The target is an HNH endonuclease signature motif containing protein, or possibly one domain of it: MPQRVERPCRAHLCPNTTSNKNGYCDEHQALAVERRGSAYHRGYDKQWAKFRIRYLREHPLCVDCLDKPLPGEPVQPATEIHHIQKLRDRPDLKYHPDNLMALCHKHHSIRTARGE

The starting binder is a nanobody: EVQLVESGGGLVQPGGSLRLSCAASGVTFYALVMGWFRQAPGKGREFVATHLEPDGTVRTNYADSVKGRFTISRDNAGNSVYLQMNSLRAEDTAVYYCLFIYKVSGSGYIFQNYWGQGTQVTVSS

Here is the predicted structure of the unmutated complex.
């Protein structure tokens, strides 16, 4: 049987712990299902995916390549969206254009490795 | 307003050649980057080639699928970019879009991106 470490339930203000894979206790499994399968929740997932496709189409090249080229590297296509202020800290800026950078994998990894 | 117009697309047999052109109007200074992307039916837009000239030093980049067959070049005086496509294959069939990127004066990371409306390239027997 798989063993999972008990951790706090992800439901807001829930005092329970859980070993369930999705991080919700048994009492809040309906919330997990609702968020995953609800039209509202599916709309948010689709909204980010659609936004990502549109954003990278409109910003198709790595901005670090344009401004801070790596030695001997040509400009690379962007494959990642980087949040300047992390989503954990500023979820209200998730879609804000001033908080977004289009980056290639290499430059995205460099920024992530230094804690950005 | 900056406007980009592509031309040179068409129908060609496998192994043939086409030369795409894209000219910008409505702007009085040269782009930092000029490039080409393409979109095949049912697929996302994919990178083809870029021409970067930030300090007089030319840097070009090509998708692996087109290296050795396609050549990008630019004419700054004509504010134009070209894509010479040789040894065309059926998988090169797509709408080709030009891209110009301008650096905005006085700001470090502000770029303005302009896309053309696309030109169809069809490689078919």
């Amino acid at each position: 049987m798989p063993q999972r470490v008990e951790r706090p339930c992800r439901a807001h203000l829930c005092p329970n712990t859980t070993s369930n894979k999705n991080g919700y206790c048994d009492e809040h499994q309906a919330l997990a299902v609702e968020r995953r399968g609800s039209a509202y929740h599916r709309g948010y997932d689709k909204q980010w995916a659609k936004f990502r496709i549109r954003y990278l189409r409109e910003h198709p090249l790595c901005v670090d390549c344009l401004d801070k080229p790596l030695p001997g590297e040509p400009v690379q296509p962007a494959t990642e969206i980087h949040h300047i202020q992390k989503l954990r800290d500023r979820p209200d800026l998730k879609y804000h254009p001033d908080n977004l950078m289009a980056l290639c994998h290499k430059h995205h990894s460099i920024r992530t490795a230094r804690g950005e | 307003e900056v406007q980009l117009v592509e031309s040179g697309g068409g129908l060609v047999q496998p192994g043939g050649s086409l030369r795409l052109s894209c000219a910008a109007s409505g702007v009085t200074f040269y782009a930092l980057v000029m490039g080409w992307f393409r979109q095949a039916p049912g697929k996302g837009r994919e990178f083809v080639a870029t021409h970067l000239e930030p300090d007089g030093t030319v840097r070009t980049n090509y998708a692996d699928s087109v290296k050795g067959r396609f050549t990008i070049s630019r004419d700054n005086a004509g504010n134009s970019v070209y894509l010479q496509m040789n040894s065309l294959r059926a998988e090169d069939t797509a709408v080709y879009y030009c891209l110009f990127i301008y650096k905005v004066s006085g700001s470090g990371y502000i770029f303005q991106n302009y896309w053309g409306q696309g030109t169809q390239v069809t490689v078919s027997s």

The site spans helical target residues, including Glu58, Val63, Cys65, Leu66 and Asp67, loop residues such as His59, Pro60, Leu61, Pro69 and Val75, and Met101 on a strand. All structures and binding effects here are computed, and experiments might show otherwise.

The first variant makes the substitutions T50H, L52I and R59K in CDR2 and L99F in CDR3. The original residues have no assignable contacts, because the starting nanobody cannot be placed reliably on the target. Predicted binding is weaker. The variant cannot be placed either, so no structural explanation is available, and the start remains the working design.

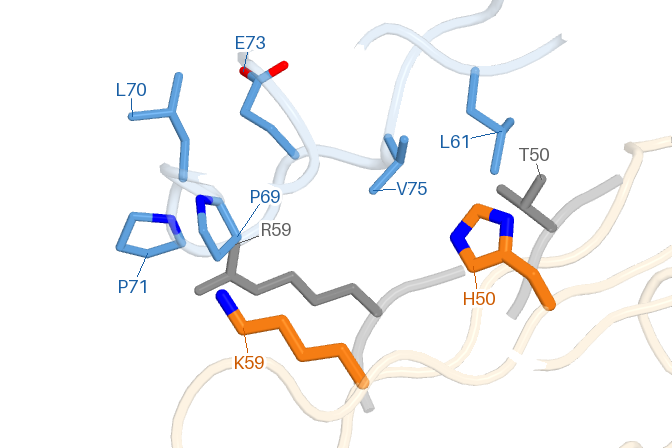
R59K and T50H near target Leu61, Pro69 and Val75, with old side chains gray, new ones orange and target residues blue. Here and below, any dashes link polar atoms that lie close in one sampled model; a bond that most other predictions lack is treated as absent in the text.

Y109S and N113H change two CDR3 residues, likewise without known partners. This variant is a better predicted binder and becomes the working design. A defined pose emerges, with His113 against target Pro60 and Ser109 grazing target Asp67. The histidine may help seat the binder, although the two substitutions are not tested apart.

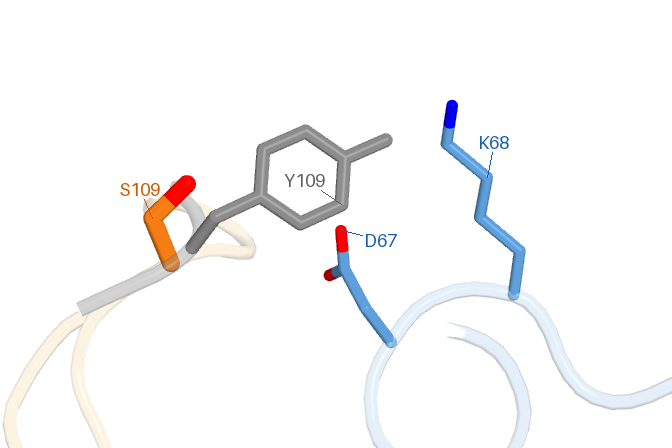
Y109S beside target Asp67 and Lys68.

R59K is now made alone. The binder's Arg59 hydrogen-bonds to the target backbone at Leu70 and Glu73 and lies against Gly72 and Pro74. Lysine gives a poorer predicted binder and is discarded. The pose becomes uncertain although the charge is conserved, suggesting that arginine's broad, hydrogen-bonding guanidinium group matters.

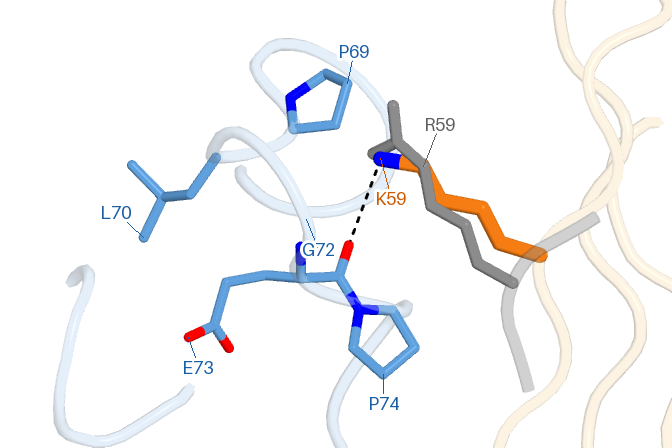
R59K with target Leu70, Gly72, Glu73 and Pro74.

T50V replaces a threonine that touches target Leu61 and hydrogen-bonds to the backbone of target Val75. Predicted binding is far stronger, and the substitution is kept. Val50 itself only brushes Leu61, but the binder shifts: its Leu32, Leu52 and Leu99 meet target Asp67, Leu66 and Pro60 respectively, while packing against target Pro74, Val75 and Pro77 is lost. Exchanging a hydroxyl for a methyl probably frees the binder to settle into a more favorable position.

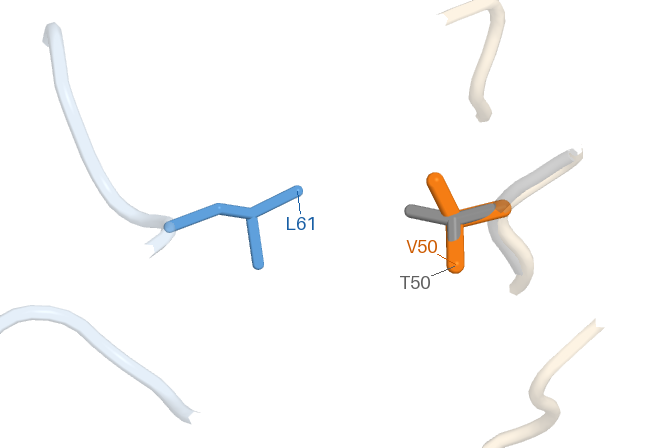
T50V beside target Leu61, with the earlier binder superimposed on the new pose.

Another variant combines Y30R and V33L in CDR1 with S109H and Q112P in CDR3. Val33 rests on target Leu66 and Ser109 just reaches target Met101, while Tyr30 and Gln112 have no consistent partners. The result is a better predicted binder, and all four are carried forward. Leu33 spans target Leu61 and Leu66, His109 lies against target Ile84 and Met101, and the binder's Ile101 joins in at Leu66. Arg30 and Pro112 make no lasting contact. Fuller nonpolar packing plausibly outweighs contacts lost elsewhere, but no one substitution can take the credit.

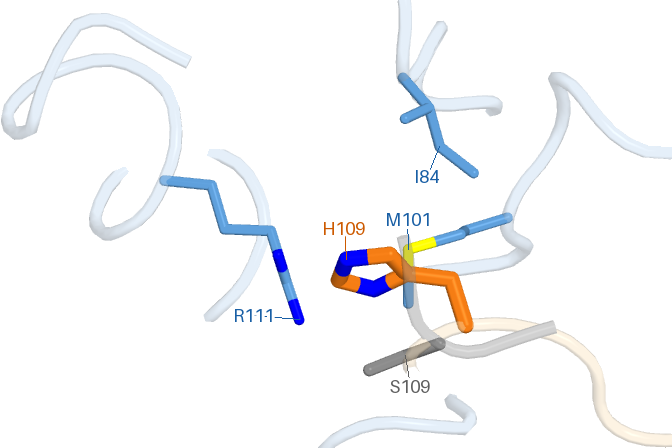
S109H with target Ile84, Met101 and Arg111.

L32S, L33I and F111Y alter the residues facing the helix. Both leucines touch target Leu66, Leu33 also meets target Leu61, and Phe111 covers target Val63 and Asp67. Predicted binding is much weaker, so the working design stands. Tyr111 gains a hydrogen bond to Asp67, but Ser32 disengages and Ile33 misses Leu61. The pose moves, drawing the binder's Leu52 and Ile101 off Leu66. The new polar contact apparently cannot repay the lost packing.

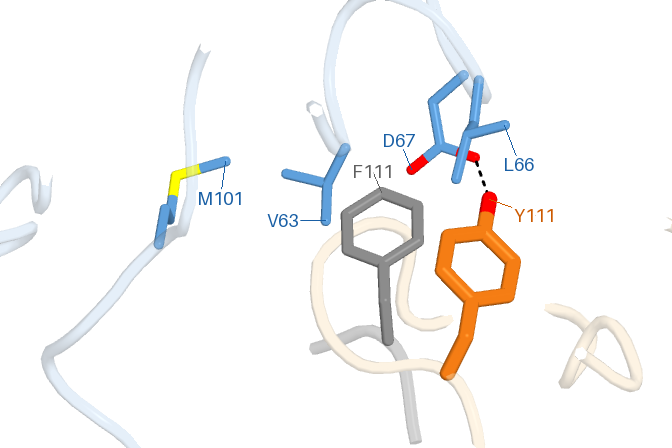
F111Y among target Val63, Leu66, Asp67 and Met101.

L32S is next paired with V50L, replacing a leucine that rests on target Leu66 and a valine at the edge of target Leu61. This is a far poorer predicted binder and is set aside. It has no dependable pose to inspect. Loss of nonpolar surface at position 32 would fit both serine variants, but Leu50 may also fit badly.

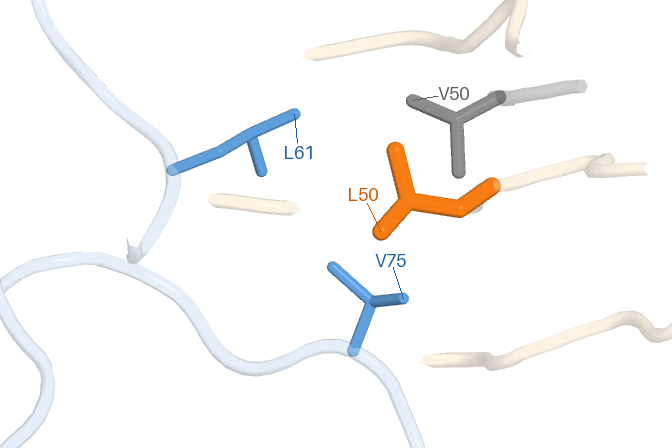
V50L near target Leu61 and Val75.

L33I returns with I110L and F111L. In the working design, Leu33 bridges target Leu61 and Leu66, Ile110 skims target Asp98, and Phe111 sits on target Val63 and Asp67. The combination greatly weakens predicted binding and is dropped. Ile33 keeps both partners and Leu110 finds target His59, but Leu111 merely grazes target Leu66. In the shifted pose, the binder's Leu32 and Leu52 leave Leu66. Since all three replacements are hydrophobic, shape seems to matter as well as polarity.

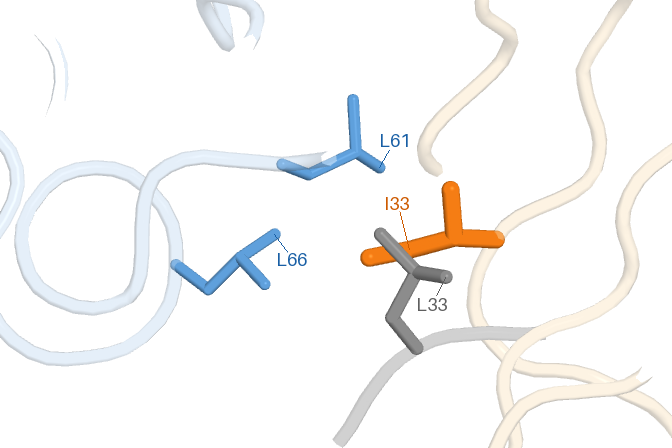
L33I with target Leu61 and Leu66.

V50I, L52V and H109N come together. Val50 lightly touches target Leu61, Leu52 meets target Leu66, and His109 lies on target Ile84 and Met101. Predicted binding is stronger, making this the working design. Ile50 reaches target Val75, Val52 retains Leu66, and Asn109 only brushes Ile84. The binder's Arg59 adds a hydrogen bond to the backbone of target Cys65, and its Phe111 regains contact with Met101. Redistributing bulk within CDR2 may improve the fit, though the individual contributions are unresolved.

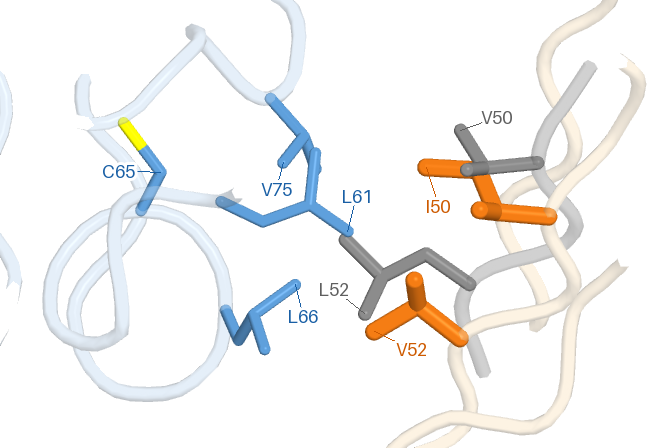
L52V and V50I beside target Leu61, Cys65, Leu66 and Val75.

H113G removes a side chain that now rests against target His59. The variant is a much poorer predicted binder and is not kept. It can no longer be placed reliably. The imidazole ring may anchor this end of CDR3, and glycine may also loosen the loop.

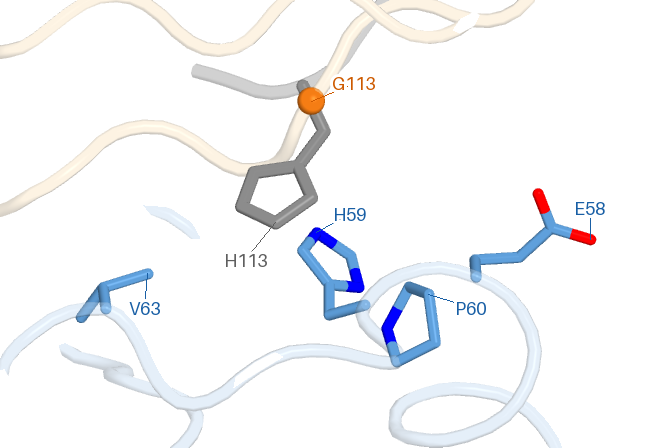
H113G overlaid on the earlier design's pose, with target Glu58, His59, Pro60 and Val63.

P54G and R59I both fall in CDR2. Pro54 makes glancing contact with target Leu66, while Arg59 hydrogen-bonds to the target backbone at Cys65 and Leu66 and leans on Pro69. Predicted binding is far weaker, and neither is retained. Ile59 preserves the Pro69 contact, but its side chain cannot donate hydrogen bonds, and Gly54 has no stable partner. The missing bonds are a likely cause, perhaps compounded by a more flexible loop.

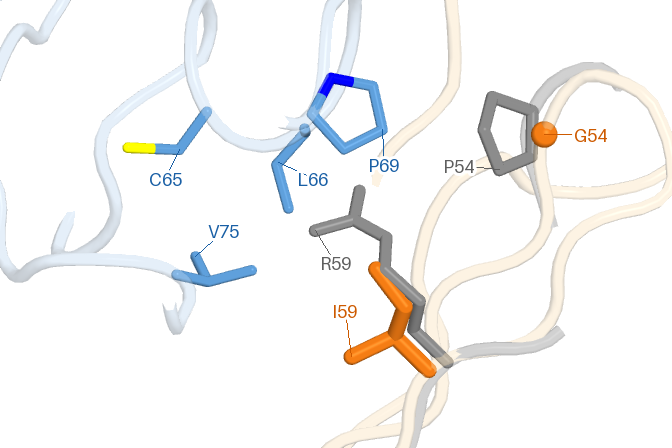
R59I and P54G with target Cys65, Leu66, Pro69 and Val75.

F29L, L33V, I50T and V52L are tried as a group. Phe29 has no regular contact, Leu33 spans target Leu61 and Leu66, Ile50 meets target Val75, and Val52 touches Leu66. A far poorer predicted binder results, leaving the working design unchanged. Leu29 remains unengaged and Leu52 holds Leu66, but Val33 loses Leu61, Thr50 loses Val75, and the binder's Arg59 gives up its bond to target Cys65. Three of these substitutions restore earlier residues and probably undo the closer fit.

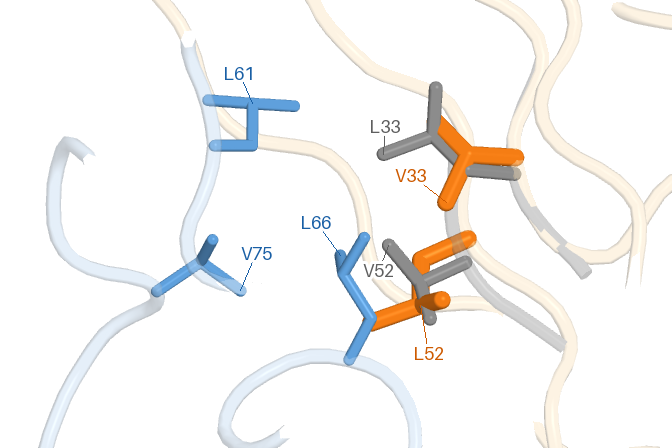
V52L and L33V near target Leu61, Leu66 and Val75.

V52W, N109W, I110H and F111Y each introduce an aromatic residue. Beforehand, Val52 touches target Leu66, Asn109 skims target Ile84, Ile110 meets target Asp98, and Phe111 covers target Val63, Asp67 and Met101. Predicted binding is much weaker, and the variant is discarded. Both tryptophans reach additional target residues and Tyr111 hydrogen-bonds to Asp67, but His110 disengages. The binder's Leu33, Phe37 and Arg59 lose their links to target Leu66, Leu61 and Cys65 respectively. The larger rings may gain their contacts at the expense of the central fit.

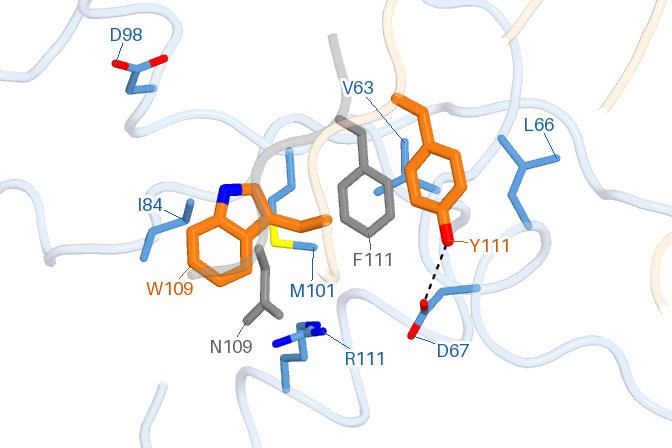
F111Y and N109W among target Val63, Leu66, Asp67, Ile84 and Met101.

L33T, R59V, I110Y and F111R replace the leucine across target Leu61 and Leu66, the arginine bonded to the target backbone, the isoleucine on target Asp98 and the ring over the helix. This variant is a poorer predicted binder and is also left behind. Tyr110 hydrogen-bonds to Asp98, and the binder's Arg111 forms a salt bridge with target Asp67. However, Thr33 loses Leu61 and Val59 cannot make the backbone bonds. Exposed polar pairs compete with water, which may be why they fail to compensate.

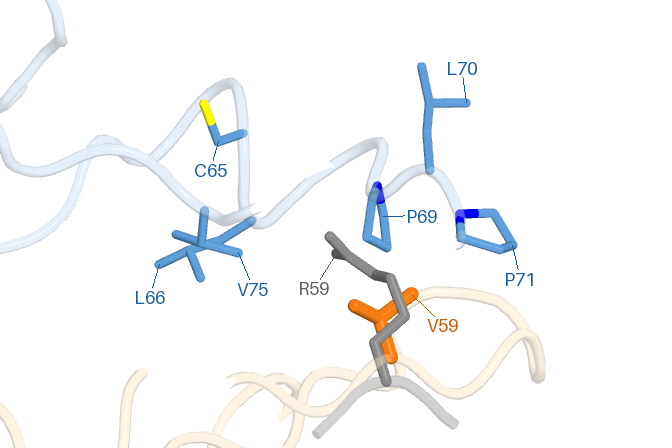
R59V beside target Cys65, Leu66, Pro69 and Leu70.

H113D puts a carboxylate in place of the ring that touches target His59. Predicted binding is far weaker, so histidine stays. As with glycine, no reliable pose remains, pointing to loss of the ring as a shared cause. Repulsion from target Glu58 could add to the cost of aspartate.

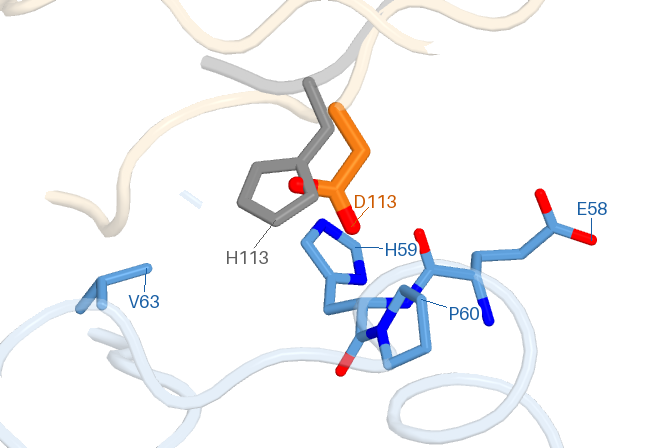
H113D overlaid on the earlier design's pose, with target Glu58, His59, Pro60 and Val63.

The best design overall carries Y30R, V33L, T50I, L52V, Y109N, Q112P and N113H. It is a far better predicted binder than the start, with a confidently modelled interface. Its sequence is: EVQLVESGGGLVQPGGSLRLSCAASGVTFRALLMGWFRQAPGKGREFVAIHVEPDGTVRTNYADSVKGRFTISRDNAGNSVYLQMNSLRAEDTAVYYCLFIYKVSGSGNIFPHYWGQGTQVTVSS

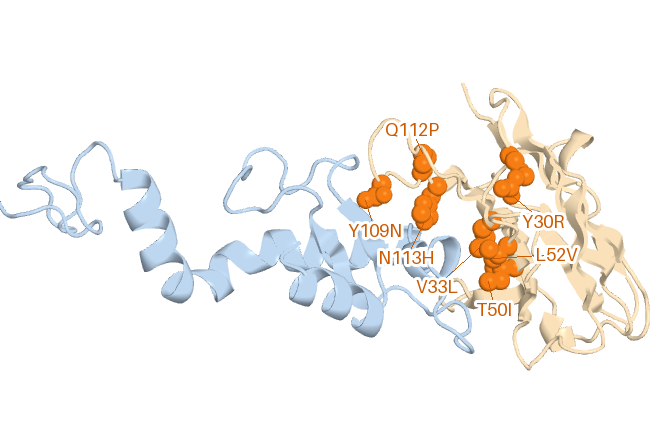
The final complex, with the target pale blue, the binder pale orange and side chains that differ from the start as orange spheres.

The predictions favor a closely fitted nonpolar surface around target Pro60, Leu61 and Leu66. The binder's Leu32, Leu33, Val52 and Ile101 gather around Leu66, with Leu33 also reaching Leu61, while its Phe37 and Leu99 cover Pro60. Position 50 does best with a nonpolar, beta-branched side chain, and position 111 with phenylalanine across target Val63, Asp67 and Met101, although changes at 111 always come with others.

Around this core, single substitutions support arginine at binder position 59, donating hydrogen bonds to the target backbone, and histidine at 113, against target His59. The binder's Lys103 pairs with target Asp67 and its Trp115 hydrogen-bonds to target Glu58, but neither is varied. The predictions disfavor replacing Arg59 or His113, putting small polar residues at binder positions 32, 33 or 50, and adding bulky rings or polar pairs at the cost of the central packing.